Mutating a nanobody against the Phlebotomus molybdopterin synthase sulfur carrier subunit

The target is the molybdopterin synthase sulfur carrier subunit from Phlebotomus, possibly just one domain of it: MSDRVQVKVLFFAKCREIAGVSSVLYCVPPRVDRHLLVDEICDKFGFGNIRENLIVAINEQYCSAEAGGVLEIKEGDEIALIPPISGG

The starting design is a 118-residue nanobody: QVQLVEYGGGSVQAGGYLRLSCVASGSISSINLLGWYRQAPGKERELVASIFRDDSTEYADSVKGRFTISRDNAKNTVYLQMNSLKPEDTAVYYCAAFLFSEDSSDYWGQGTQVTVSS

Backbone model:
Amino acid sequence: MSDRVQVKVLFFAKCREIAGVSSVLYCVPPRVDRHLLVDEICDKFGFGNIRENLIVAINEQYCSAEAGGVLEIKEGDEIALIPPISGG
Amino acid sequence: QVQLVEYGGGSVQAGGYLRLSCVASGSISSINLLGWYRQAPGKERELVASIFRDDSTEYADSVKGRFTISRDNAKNTVYLQMNSLKPEDTAVYYCAAFLFSEDSSDYWGQGTQVTVSS
């Protein structure tokens, strides 16, 4: 518990429709693999069918899938999830 | 807050090219992600290309090597250069802008029709 930091997760387009909200406060490890983080959020909020090609940004900076590796996350960070398809 | 208008759609023969423009009502330099989506009849709207504030780009596999997204911040315009067009590229093309604010915001244009004849 003390190893987690609170962030704001931002949902766009189809993610917003599935989640039913535009953002949530969520606790994540301060050092976490990108794929594990995305999998955890997708499992929590029901994004299973669209997770493969989600666009991910942290604090307005793109998190390339090819870059991979461990993300360093701080209290108050913003994590944006943009789906590969539009809900509307 | 942000209004987007697409231009440049039309009809073209397979193998041809078109350049789409998306003009924004405000500065695009602060918008976190700009993109082009398309929707063919009977299909869901899908991502075609996107460009981030740091100028990194992403493309759908079906358009890689044929389409190029770019932007001109001074003109508040995003472009999609579409080369080697195929009939399966026929769709309404939408410009989208995503603002990573306290409350997430996405803005969409009205769309422009692209028709590619064999």

Numbering is sequential along each chain. All structures here are computer models, and the binding effects are predicted from them, not measured.

The binder's CDR3 lies across target F12 and I82 and reaches R16, while CDR1 and CDR2 meet target I55, E60 and Y62. Framework residues hold the target's tail, from P83 to S86. Each variant mutates the current lead, which at first is this design.

1. L to I at position 99, in CDR3, where the leucine only grazes target F12. Once assessed, the variant is predicted to outperform the current lead by far, and it takes over. Isoleucine also just grazes F12, but binder E102 gains a salt bridge to target K8 and a backbone hydrogen bond to target S22. The β-branched side chain may help indirectly by shaping the loop.

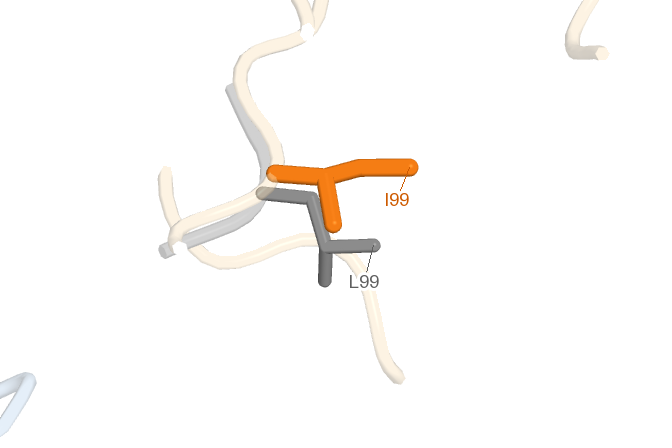
L to I at position 99, with the old side chain gray and the new one orange; target residues, blue in these close-ups, are too distant to appear here. Dashes in these pictures mark polar contacts in a single prediction; a bond that most other predictions lack is treated as absent in the text.

2. E to Y at position 102, in CDR3. The glutamate pairs with target K8 and makes backbone hydrogen bonds to target S22 and S23. In the prediction, this variant engages the target far less strongly than the current lead. No reliable pose emerges, plausibly because a bulky, neutral ring cannot supply the charge that complements K8.

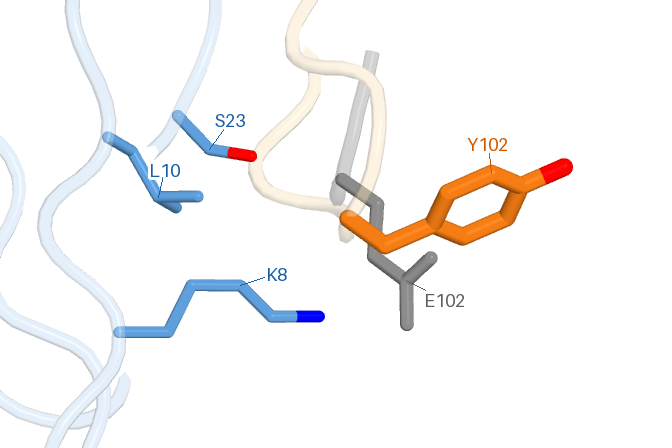
E to Y at position 102, with target K8, L10 and S23.

3. S to E at position 105, a CDR3 residue that brushes target F12. If this mutation is applied, predicted binding goes up, so it is kept. Glutamate is just as marginal a neighbor of F12, and the contacts do not explain the gain.

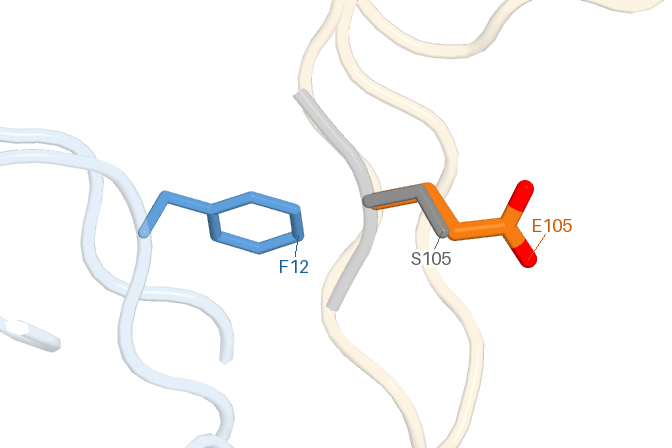
S to E at position 105, with target F12.

4. F to L at position 98, in CDR3, where the ring rests against target F12 and I82. Once this change is made, the binder is expected to grip far more loosely than the current lead. The model cannot place it with confidence. Leucine is hydrophobic too, but probably lacks the broad, flat face that this patch needs.

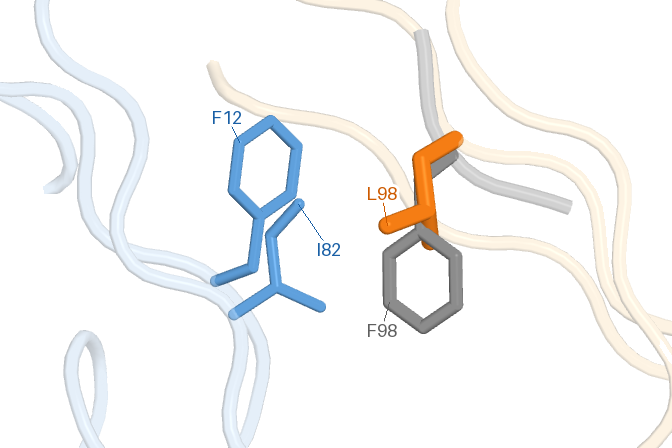
F to L at position 98, with target F12 and I82.

5. R to F at position 53, in CDR2. The arginine forms a salt bridge with target E60. Given this mutation, predicted binding drops sharply. Phenylalanine finds no stable contact with the target, and leaving the acid without its positive partner is the likely cost.

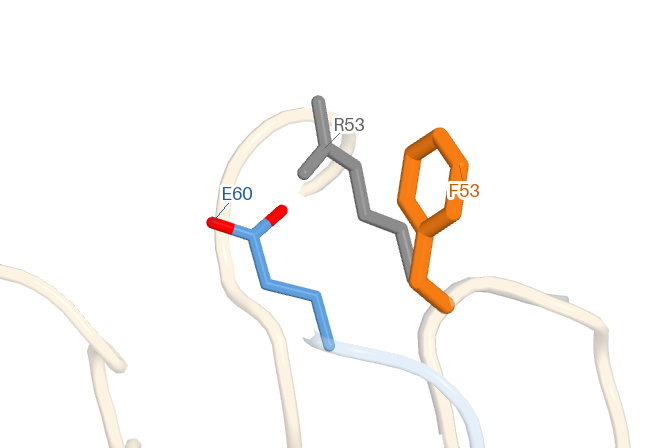
R to F at position 53, with target E60.

6. F to M at position 52, in CDR2, where the ring sits against target I55, A57 and Y62. What happens to computed binding is that it goes up, and the mutation is carried forward. Methionine lies against target E60 and Y62, while binder N32 gains contact with E60, and binder L33 and S50 with Y62. Some contacts go, including the hydrogen bond from binder E58 to Y62. A slimmer, flexible side chain may let its neighbors settle closer.

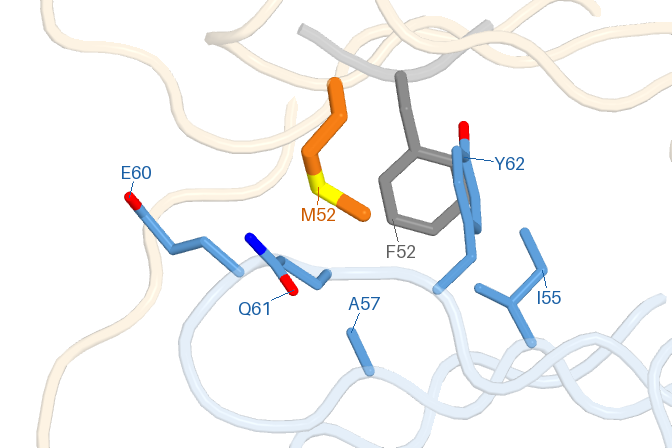
F to M at position 52, with target I55, A57, E60, Q61 and Y62.

7. F to G at position 100. This CDR3 ring nestles among target L10, F12, E60, A80 and I82. The variant is predicted to fall far short of the current lead, and it has no trustworthy pose. Glycine presumably leaves a mostly hydrophobic hollow empty and loosens the loop as well.

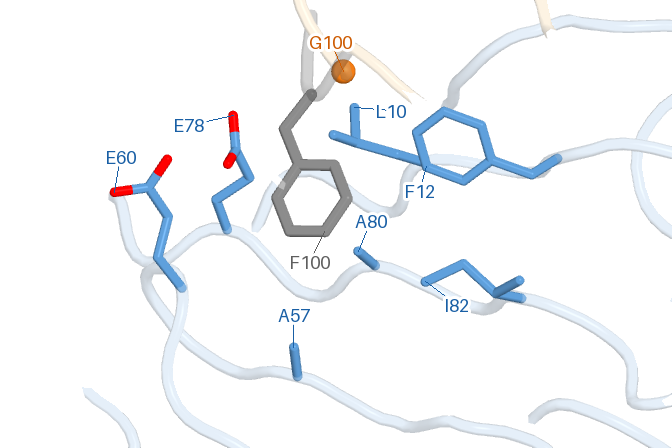
F to G at position 100, laid onto the earlier design's pose, with target L10, F12, A57, E60, A80 and I82.

8. I to F at position 51, a CDR2 residue in only slight contact with target Y62. As modelled, the variant engages the target less strongly than the current lead. The ring adds nothing at Y62, while binder N32, L33 and Y37 lose contacts with target E60, I82 and P83, respectively. The extra bulk may nudge the binding face out of register.

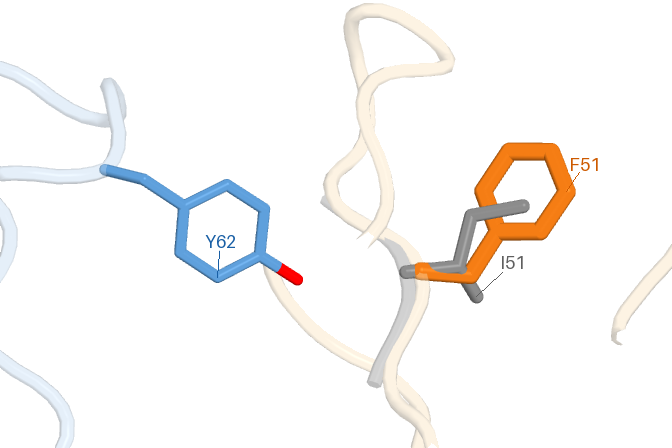
I to F at position 51, with target Y62.

9. D to M at position 106, in CDR3. The aspartate forms a salt bridge with target R16 and sits against target A13, hydrogen bonding to its backbone. If methionine goes in, binding is expected to go down steeply. The model finds no dependable pose, probably because a nonpolar chain can replace neither polar interaction.

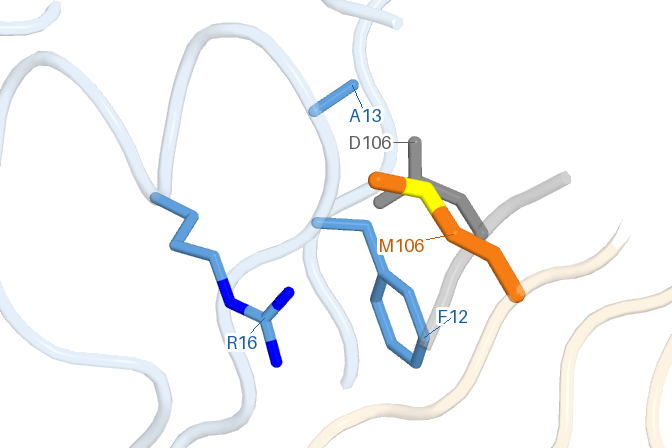
D to M at position 106, with target F12, A13 and R16.

10. S to F at position 50, in CDR2, where the serine hydrogen bonds to target Y62. With this change made, the binder is predicted to grip more tightly, and it becomes the current lead. The ring lies against both target I55 and Y62, and binder R45 gains a backbone hydrogen bond with target S86. Binder N32, L33 and M52 each give up some contact, but covering this hydrophobic surface seems to outweigh that.

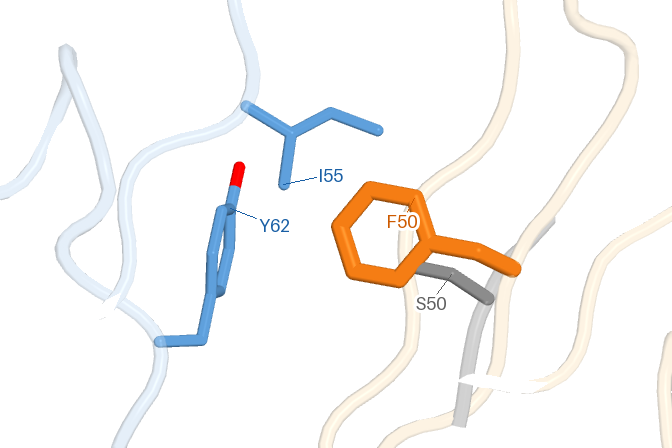
S to F at position 50, with target I55 and Y62.

11. S to W at position 104, in CDR3. The serine tucks against target F12 and S22, hydrogen bonding to R16 and to the backbone of F11 and S22. With tryptophan here, computed binding drops a long way. No convincing pose remains. The large indole probably cannot fit a tight polar niche suited to a small hydroxyl.

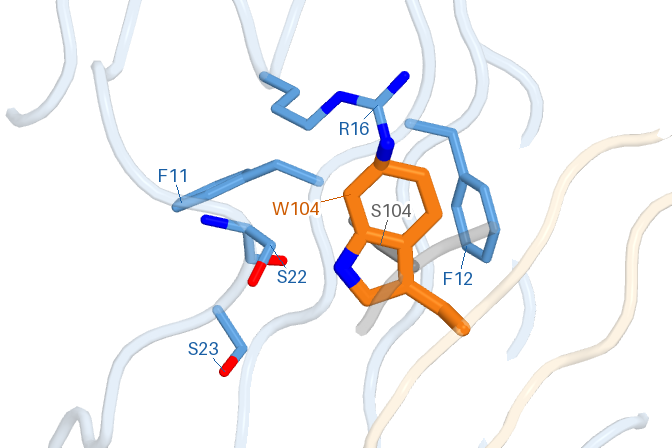
S to W at position 104, with target F11, F12, R16, S22 and S23.

12. F to K at position 98, replacing the ring that covers target F12 and I82. Predicted binding goes down heavily, and the pose is uncertain, as it is with leucine. Lysine would bring a charge to a greasy surface, but the two results together suggest that the ring's shape matters as well.

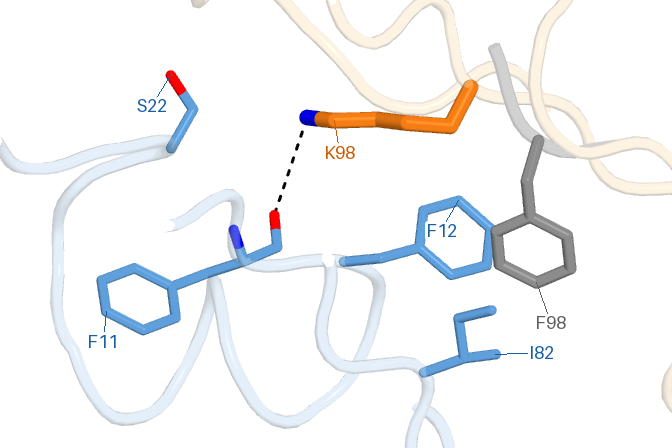
F to K at position 98, with target F11, F12, S22 and I82.

13. E to D at position 102, shortening the acid that pairs with target K8. On assessment, the binder is predicted to perform like the current lead, so glutamate stays. Aspartate keeps the salt bridge and the backbone bond to target S23, while binder D103 and S104 pick up bonds to target S22. Set beside the tyrosine result, this suggests that charge counts for more than exact length.

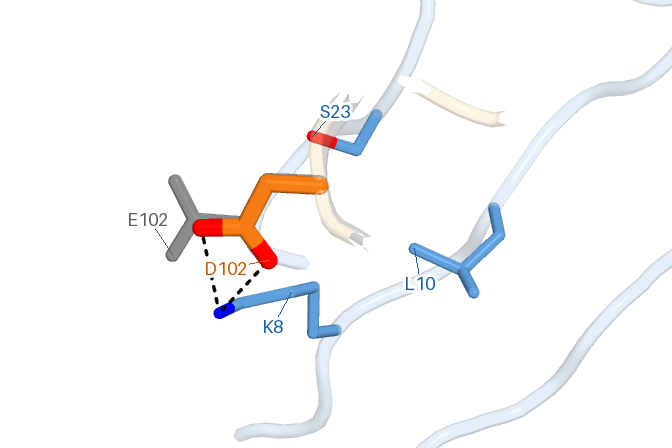
E to D at position 102, with target K8, L10 and S23.

14. F to Y at position 100, where the ring now contacts target F12, A57, E60, A80 and I82. This variant is computed to engage the target far less strongly than the current lead. Tyrosine reaches target L10 but leaves A57 and I82, and binder E102 loses its salt bridge to target K8. The hollow seems to need a ring, yet to have little tolerance for an added hydroxyl.

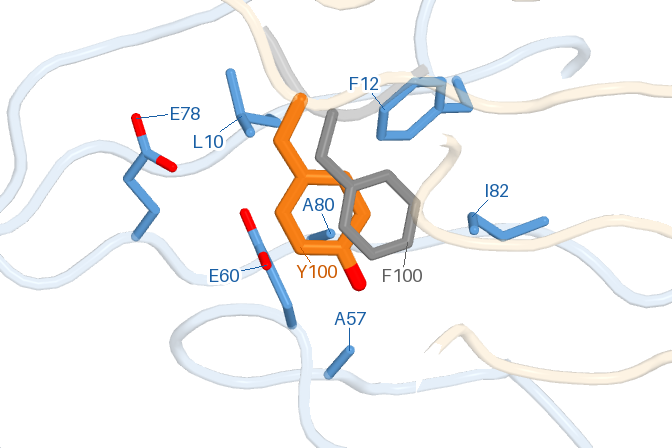
F to Y at position 100, with target L10, F12, A57, E60, A80 and I82.

15. F to M at position 50, where the ring spans target I55 and Y62. If this mutation is applied, predicted binding goes down substantially. Methionine keeps only I55, binder M52 and S56 lose Y62, and binder L33 loses I55. Both serine and the ring engage Y62, so letting go of that tyrosine is a likely cause.

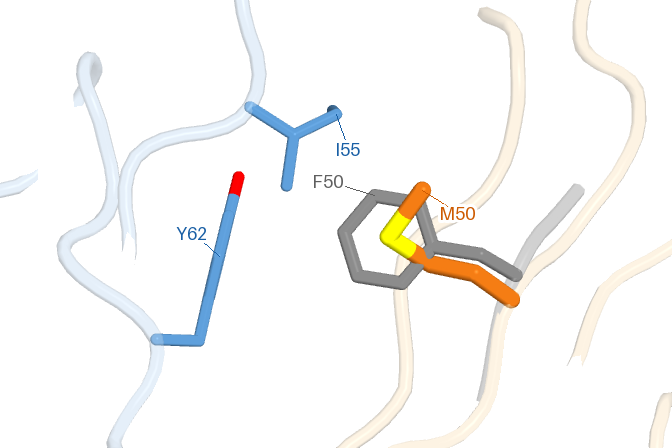
F to M at position 50, with target I55 and Y62.

16. M to Y at position 52, where the methionine now leans on target Y62. Once tyrosine is in place, the modelled grip is far looser than the current lead's. Contact with Y62 survives and a few others appear, but binder L33 loses target I55 and binder R45 loses target S86. Methionine beats both aromatics tried here, which suggests that a rigid ring shifts how the binder sits.

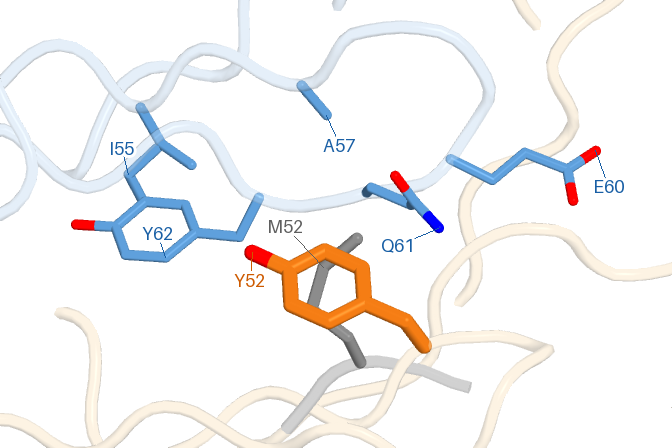
M to Y at position 52, with target I55, A57, E60, Q61 and Y62.

17. D to S at position 106, replacing the acid that engages target A13 and R16. Given this mutation, predicted binding drops. Serine makes no lasting target contact, and binder S104 loses a hydrogen bond to R16. A small polar residue seems less disruptive than methionine, but neither supplies the negative charge.

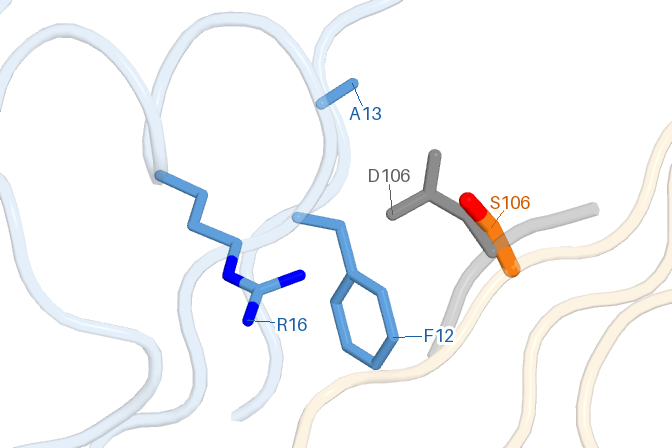
D to S at position 106, with target F12, A13 and R16.

The best design overall is variant 10, carrying L to I at position 99, S to E at position 105, F to M at position 52 and S to F at position 50. It is predicted to bind far better than the start, with a confidently modelled interface: QVQLVEYGGGSVQAGGYLRLSCVASGSISSINLLGWYRQAPGKERELVAFIMRDDSTEYADSVKGRFTISRDNAKNTVYLQMNSLKPEDTAVYYCAAFIFSEDSEDYWGQGTQVTVSS

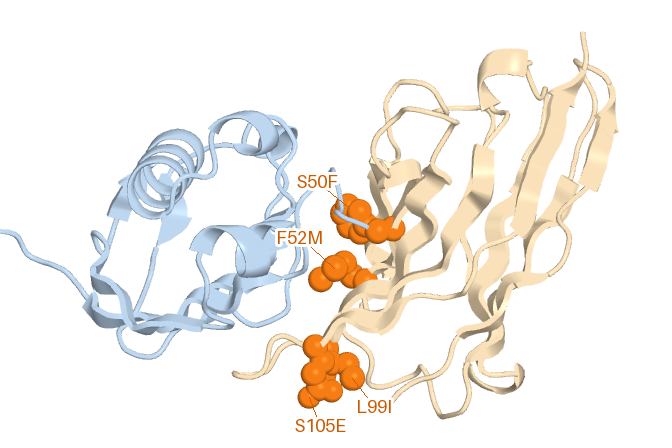
The whole final complex, with the target pale blue, the binder pale orange and side chains that differ from the start as orange spheres.

So what does this target want? The predictions favor phenylalanine at binder positions 98 and 100, over the hydrophobic patch around target F12 and I82, and at 50, across target I55 and Y62, with a flexible methionine beside it at 52. Around that core they favor matched charges: arginine at 53 for target E60, either acid at 102 for target K8, and aspartate at 106 for target R16. Position 104 suits a small hydrogen-bonding serine. Isoleucine at 99 and glutamate at 105 are also favored, though they hardly touch the target. The framework contacts with the target's tail persist but go untested by mutation.

The predictions argue against removing those charges, adding bulk at 51 or 104, or putting a ring at 52. Even conservative-looking swaps of the core phenylalanines, such as leucine at 98, tyrosine at 100 or methionine at 50, carry a large predicted cost.